# Nanobody designs against a ParE-like toxin

The target is the ParE-like toxin of a type II ParDE toxin-antitoxin system from Anaeroplasma.

Target sequence: MIYSYELTDLVIKDIDDTLNYISNKLCNKKAAIDLMNNIEACINNICAFPLSYSNCNYYLIKDDSIRHAVIKNYILVFKIYDNKIIFLRFKYSKQNKIL

Starting nanobody, numbered sequentially along the chain: EVQLQASGGGFVQPGGSLRLSCAASGATRNSFTMGWFRQAPGKEREFVSAINLLGGGIHYYADSVKGRFTISRDNSKNTVYLQMNSLRAEDTATYYCAWSRGLTFNSPYDYWGQGTQVTVSS

Backbone model:
Amino acid sequence: MIYSYELTDLVIKDIDDTLNYISNKLCNKKAAIDLMNNIEACINNICAFPLSYSNCNYYLIKDDSIRHAVIKNYILVFKIYDNKIIFLRFKYSKQNKIL
Amino acid sequence: EVQLQASGGGFVQPGGSLRLSCAASGATRNSFTMGWFRQAPGKEREFVSAINLLGGGIHYYADSVKGRFTISRDNSKNTVYLQMNSLRAEDTATYYCAWSRGLTFNSPYDYWGQGTQVTVSS
């Protein structure tokens, strides 16, 4: 069974800000498109195999349903519900702030 | 959940201009790519242009319309536009807008409007 998903307003803004920075400030539209493709592939894999991703123990959060995926230098944080995935944040990382 | 209304077609002389509109209603939360397609009688539907709603409106055009057509959007009205300049007889077609639930231009388009007729003739 493939999960349905929802993007929060906050994760939409996180992604939009990142893509806009890469495309317009860094003048690298190709890199922005490549990142978009990587995010979409990651979302699709999460919706198919959400439990294959590590728990996200972000500070004092003790919730086994909150997990993360690494996309290049970014982390995509999501929460698993019964048959739905809620994407929460998309943040730049120095890679390995894995909780 | 997304319902699309395309409008703005009409008759125009060669070299003229038209502006198409596609208004989206319903749940558009996960639908980030809108495209314009066209189909002339007896031909297969062909891609015209697409815009992604993220990243400041990243957009793409088919080679046949590049430099003549401009895709844009108005987020306050959930409306995407196609400005068509320097129209030619071969641009005559029914124009359809479509929305994809994907983040990219390669995602399948899940929602389609009813189309609007563009006729370029003397």

All structures and effects described here are computed predictions, and none has been measured in a lab.

## L53->I/G55->S/F105->Y

Predicted binding is weaker with these substitutions than with the starting design, the first baseline. In that baseline, CDR2's L53 grazes target D16, the G55 backbone hydrogen-bonds to D16, and CDR3's F105 rests on target M36. A side chain at 55 could crowd the backbone contact, but the variant has no reliable pose to check.

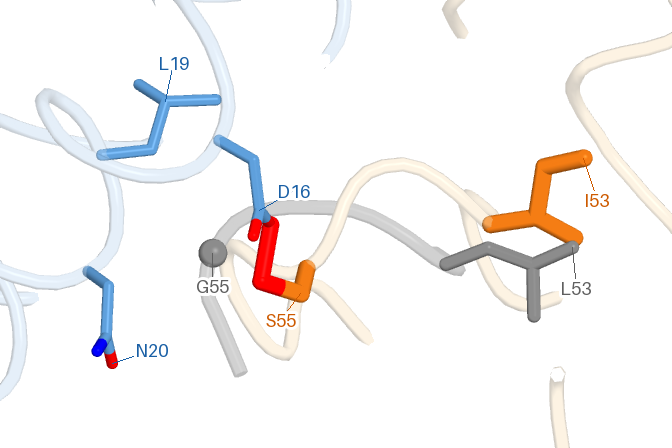
G55->S and L53->I near target D16, L19 and N20, with old side chains gray, new ones orange and target residues blue. Each close-up shows one of several predicted models, with close polar atoms joined by dashes; only those that persist from model to model count as bonds in the text.

## N30->L/G56->D

The modelled interaction gets much weaker, and the pose is uncertain. Leucine cannot make the side-chain hydrogen bond that CDR1's N30 offers the backbone of target Y5. Aspartate at 56 may also bring a negative charge too near target D16.

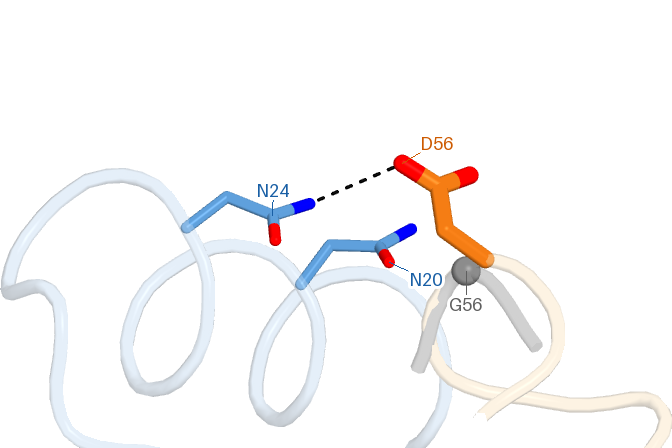
G56->D beside target N20 and N24.

## R29->N/G56->Y/L103->F

This design is expected to be a weaker binder, with no dependable placement. CDR1's R29 forms salt bridges with target E6 and D9, which neutral asparagine cannot keep. The two new rings, in CDR2 and CDR3, cannot be judged separately from that loss.

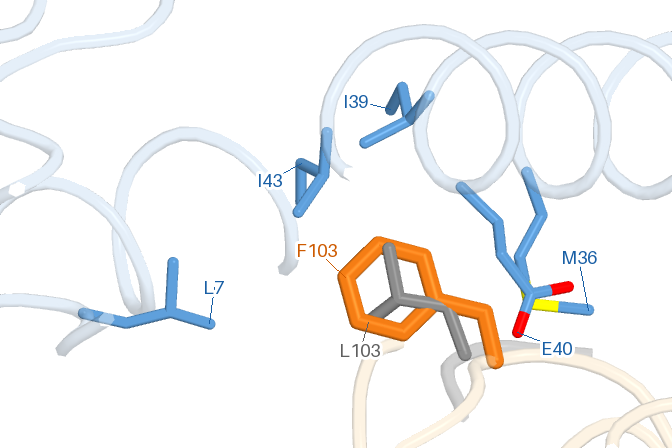
L103->F among target L7, M36, I39, E40 and I43.

## L54->F/G55->A/L103->Y

Computed binding goes down sharply. In the baseline, binder L54 lies against target L19, and L103 against target I39 and E40. Enlarging both while adding a methyl at 55 may overfill the interface, though the model settles on no pose.

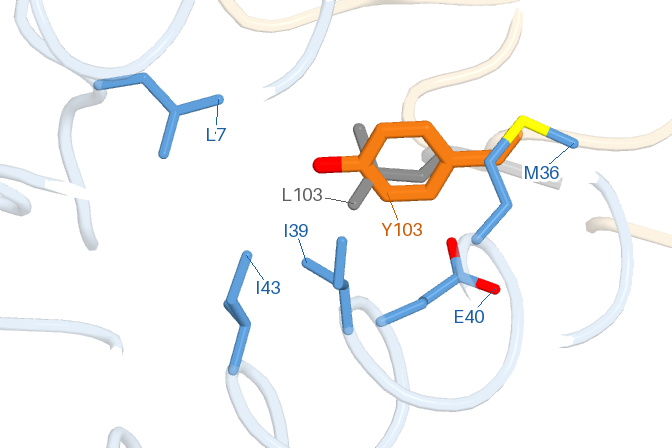
L103->Y, laid onto the earlier design's pose, with target L7, M36, I39, E40 and I43.

## N30->Y/L53->N/T104->Y

These substitutions are predicted to impair binding severely. CDR3's T104 fits against target M36, N37 and E40 and hydrogen-bonds to E40, so a tyrosine may be too bulky there. With three changes and no trustworthy pose, the cause remains open.

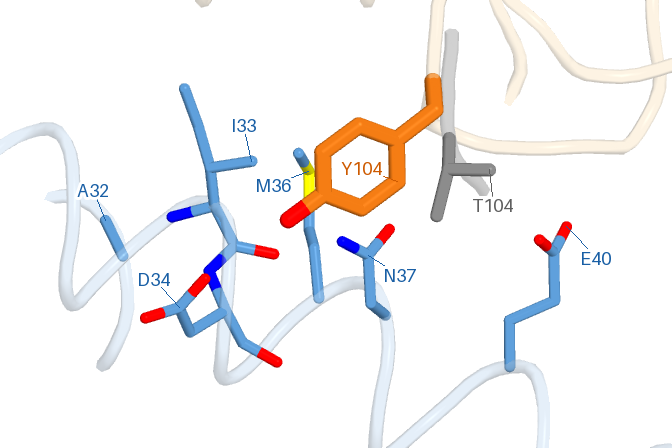
T104->Y, laid onto the earlier design's pose, with target A32, I33, D34, M36, N37 and E40.

## R29->S/I58->Y/L103->T

Predicted binding is far weaker, and the nanobody cannot be placed reliably. Serine gives up R29's charge, threonine offers target I39 less nonpolar surface, and tyrosine adds bulk where CDR2's I58 meets target K29 and I33. Any of these could contribute.

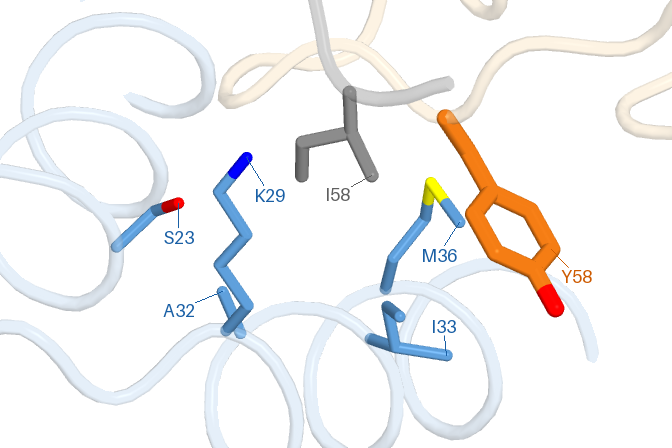
I58->Y near target S23, K29, A32, I33 and M36.

## G102->K/T104->S

The modelled interaction gets stronger, and this design becomes the baseline. In CDR3, G102 hardly reaches target E40, whereas lysine lies along it and forms a salt bridge. The smaller S104 hydrogen-bonds to target N37 in place of threonine's bond to E40. Binder I58 and F105 gain packing, while N30 loses its bond to the target Y5 backbone. Charge pairing is a plausible explanation, but neither substitution is tested alone.

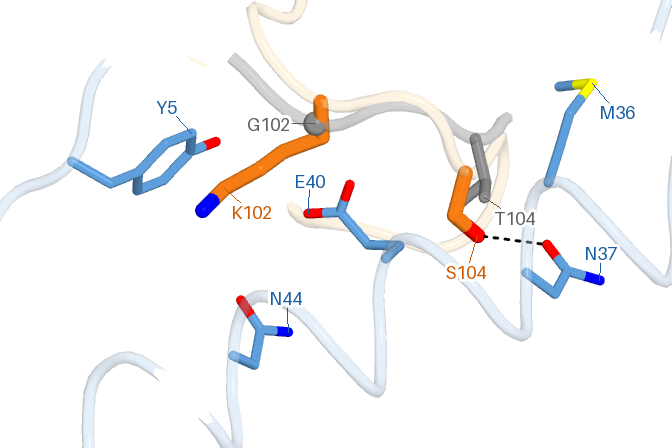
T104->S and G102->K with target Y5, M36, N37, E40 and N44.

## S31->T/L54->I/L103->F

Computed binding goes up, and all three substitutions are carried forward. Binder F103 spans target M36, I39 and E40, where leucine packs only on I39, and keeps the backbone hydrogen bond to E40. I54 trades target L19 for I15 while staying against D16. Position 31, in CDR1, makes no lasting contact either way.

Fuller coverage of the nonpolar helix faces may explain the gain, which comes even as binder K102 swaps its salt bridge for a hydrogen bond to target N44. The earlier setback involving F103 may therefore reflect its companion substitutions.

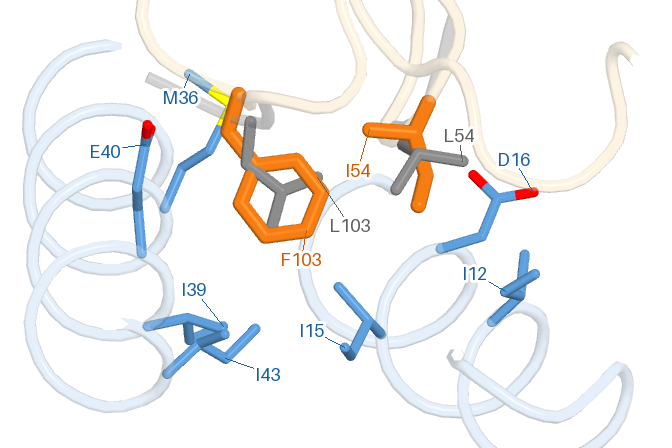
L103->F and L54->I with target I12, I15, D16, M36, I39, E40 and I43.

## G55->A/S104->E

This pair is expected to make a much weaker binder, and it yields no credible pose. Both baseline residues bond through their backbones to acidic target residues, G55 to D16 and S104 to E40. Glutamate may be repelled by E40, and alanine may crowd the approach to D16.

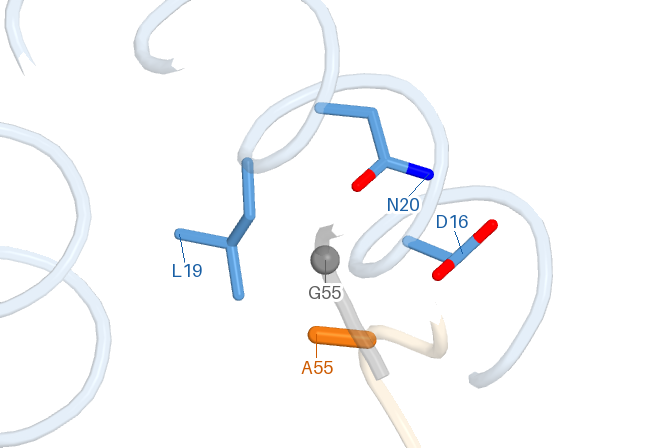
G55->A beside target D16, L19 and N20.

## I54->L/S104->I

Predicted binding is weaker. Back at binder position 54, leucine keeps target D16 but misses I15. I104 packs against target N37 and E40 without serine's backbone hydrogen bond. Binder F103 gains target I43, which apparently does not make up for these losses.

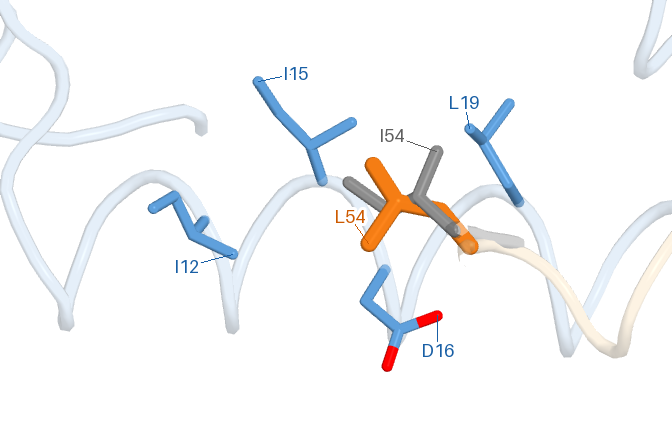
I54->L with target I12, I15, D16 and L19.

## N52->H/S107->F

The modelled interaction gets weaker. In CDR2, histidine touches target M36 just as asparagine does. In CDR3, phenylalanine loses S107's hydrogen bond to target E40 and finds no stable contact in exchange. Binder N30 also loses its bond to the target L7 backbone. These polar losses may outweigh the return of K102's salt bridge.

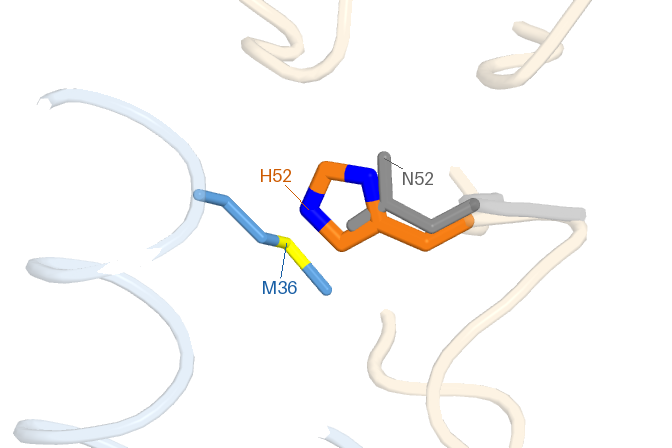
N52->H next to target M36.

## N30->M/F105->Y

This pair is predicted to improve binding and sets a new baseline. Binder M30 gives up asparagine's hydrogen bond to the target L7 backbone but lies along Y5, E6 and L7, suggesting that a long, flexible side chain suits this strand. Binder G55 gains a backbone bond to target N20. Neither residue at 105 has a persistent contact, so the contacts leave tyrosine's role unexplained.

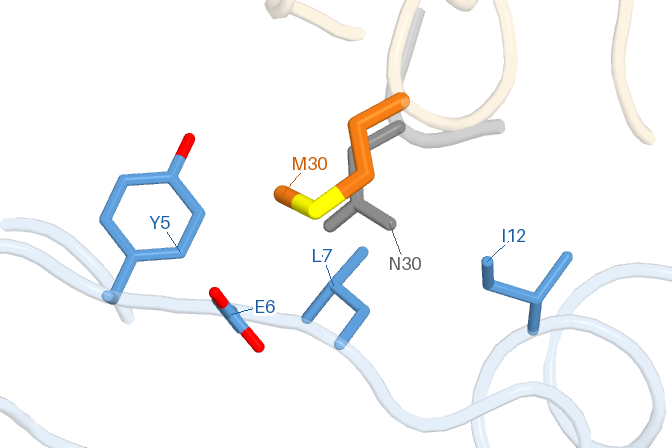
N30->M along target Y5, E6, L7 and I12.

## M34->A/N52->S/N106->T

Computed binding rises, and this design takes over as the baseline. Binder positions 34 (CDR1) and 106 (CDR3) make no regular target contact before or after, and S52 only brushes target M36, where asparagine packs. Binder F103 now reaches target I15, while hydrogen bonds from G55 to target N20 and from R101 to target Y5 disappear. The contacts do not clearly explain the gain, though smaller side chains may let the loops settle differently.

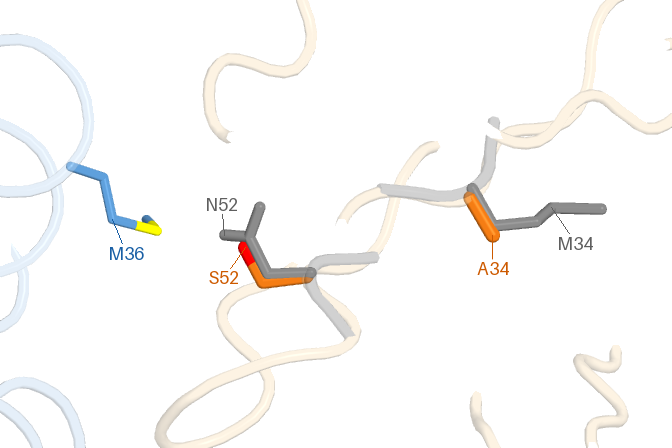
N52->S and M34->A, shown with target M36.

## R29->K/F103->M

Predicted binding is weaker. Lysine at binder position 29 reproduces arginine's contacts with target L7, D9 and I12. M103 keeps target M36 and I39 but no longer packs on I15 or E40, and binder S104 loses its bond to target N37. Losing the broad ring is the likelier cause, although the pair is not separated.

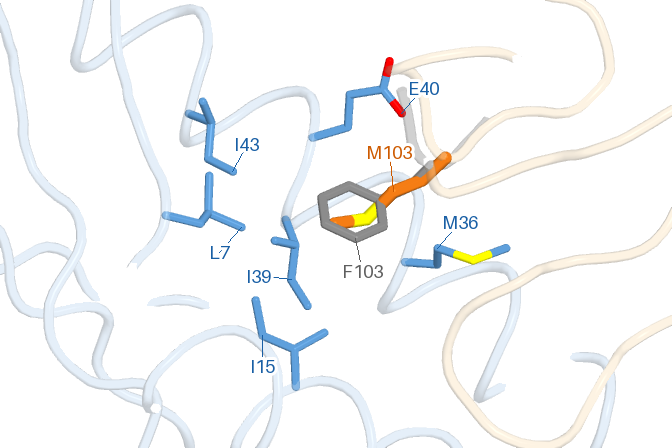
F103->M among target L7, I15, M36, I39, E40 and I43.

## R29->D/I58->L

The modelled interaction weakens greatly, leaving no reliable pose. Aspartate puts a negative charge where binder R29 pairs with target D9, making repulsion a reasonable suspect. Leucine also reshapes the side chain that rests on target A32 and I33.

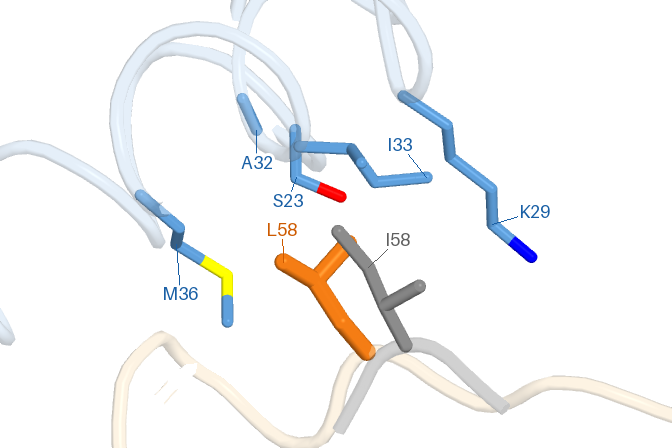
I58->L near target S23, K29, A32, I33 and M36.

## M30->K/I54->V/G55->L

This design is expected to be a far weaker binder, and its placement is unresolved. Lysine puts a charge into M30's packing against the target strand, and valine shortens the reach toward target I15. Leucine at 55 again adds a side chain where the binder backbone meets target D16.

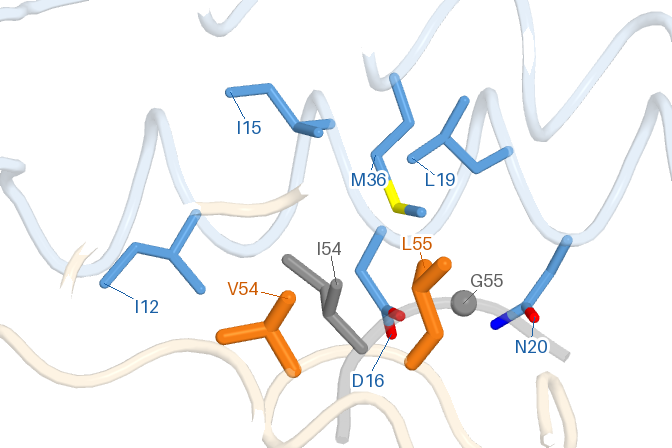
G55->L and I54->V with target I12, I15, D16, L19, N20 and M36.

## I54->K/S104->K

Computed binding drops steeply. Binder K54 touches target I12 and D16 but leaves I15, and K104 loses serine's hydrogen bond to target N37. Binder G56 also loses its backbone bond to target N20. Neither lysine forms a salt bridge, suggesting that a nearby acid alone does not make a good site for a positive charge.

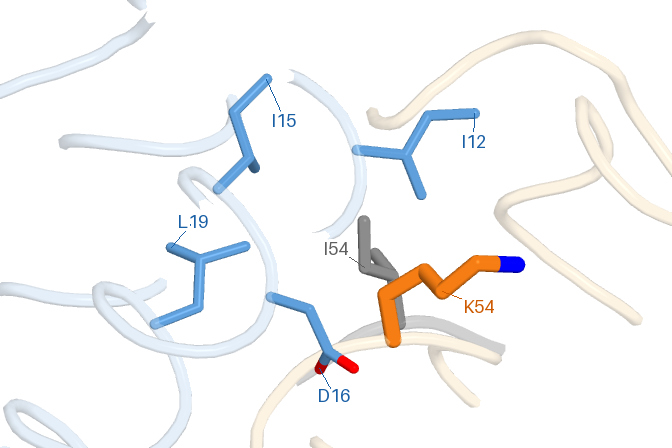
I54->K with target I12, I15, D16 and L19.

## F32->H/I58->L

Predicted binding is much weaker. In CDR1, the smaller, more polar histidine keeps target I12 but loses F32's contact with L7. Binder L58 retains target A32 and I33 and adds K29. Although binder F103 picks up target L7, R29 loses its bond to the L7 backbone, I54 leaves target I15, and G56 loses target N20. The spread of losses suggests a shift across the interface, which either substitution could cause.

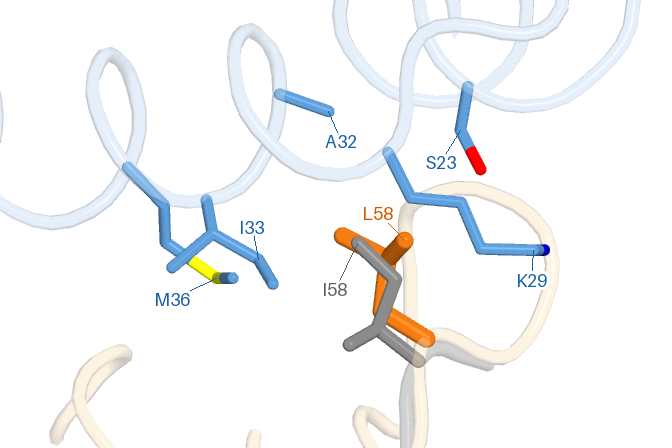
I58->L with target S23, K29, A32, I33 and M36.

## What the target wants from a binder

The best design is the baseline reached with M34->A/N52->S/N106->T. It has a confidently modelled interface and far stronger predicted binding than the start.

Final sequence: EVQLQASGGGFVQPGGSLRLSCAASGATRMTFTAGWFRQAPGKEREFVSAISLIGGGIHYYADSVKGRFTISRDNSKNTVYLQMNSLRAEDTATYYCAWSRKFSYTSPYDYWGQGTQVTVSS

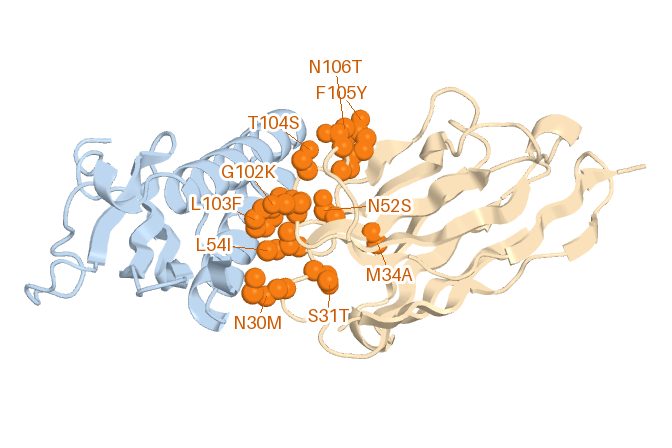
The final complex, with the target pale blue, the binder pale orange and side chains that differ from the start as orange spheres.

The predictions favor nonpolar packing flanked by polar contacts, although every preference is inferred from combined substitutions. At the target's Y5–L7 strand and neighboring helix, they favor binder R29 for pairing with D9, flexible M30 along the strand, and aromatic F32 on L7 and I12.

On the helices, they favor isoleucine at binder position 54 against target I15, and at 58 against target A32 and I33, with framework Y60 also on I33. Glycines at 55 and 56 appear to let the backbone reach target D16 and N20. In CDR3, F103 covers target I15, M36, I39 and E40, K102 lies against E40, and small, polar S104 and S107 hydrogen-bond to N37 and E40.

Designs are predicted to fare worse when they remove the positive charge at 29, replace either glycine, put lysine at 54, change I58, or place large or charged side chains at 104.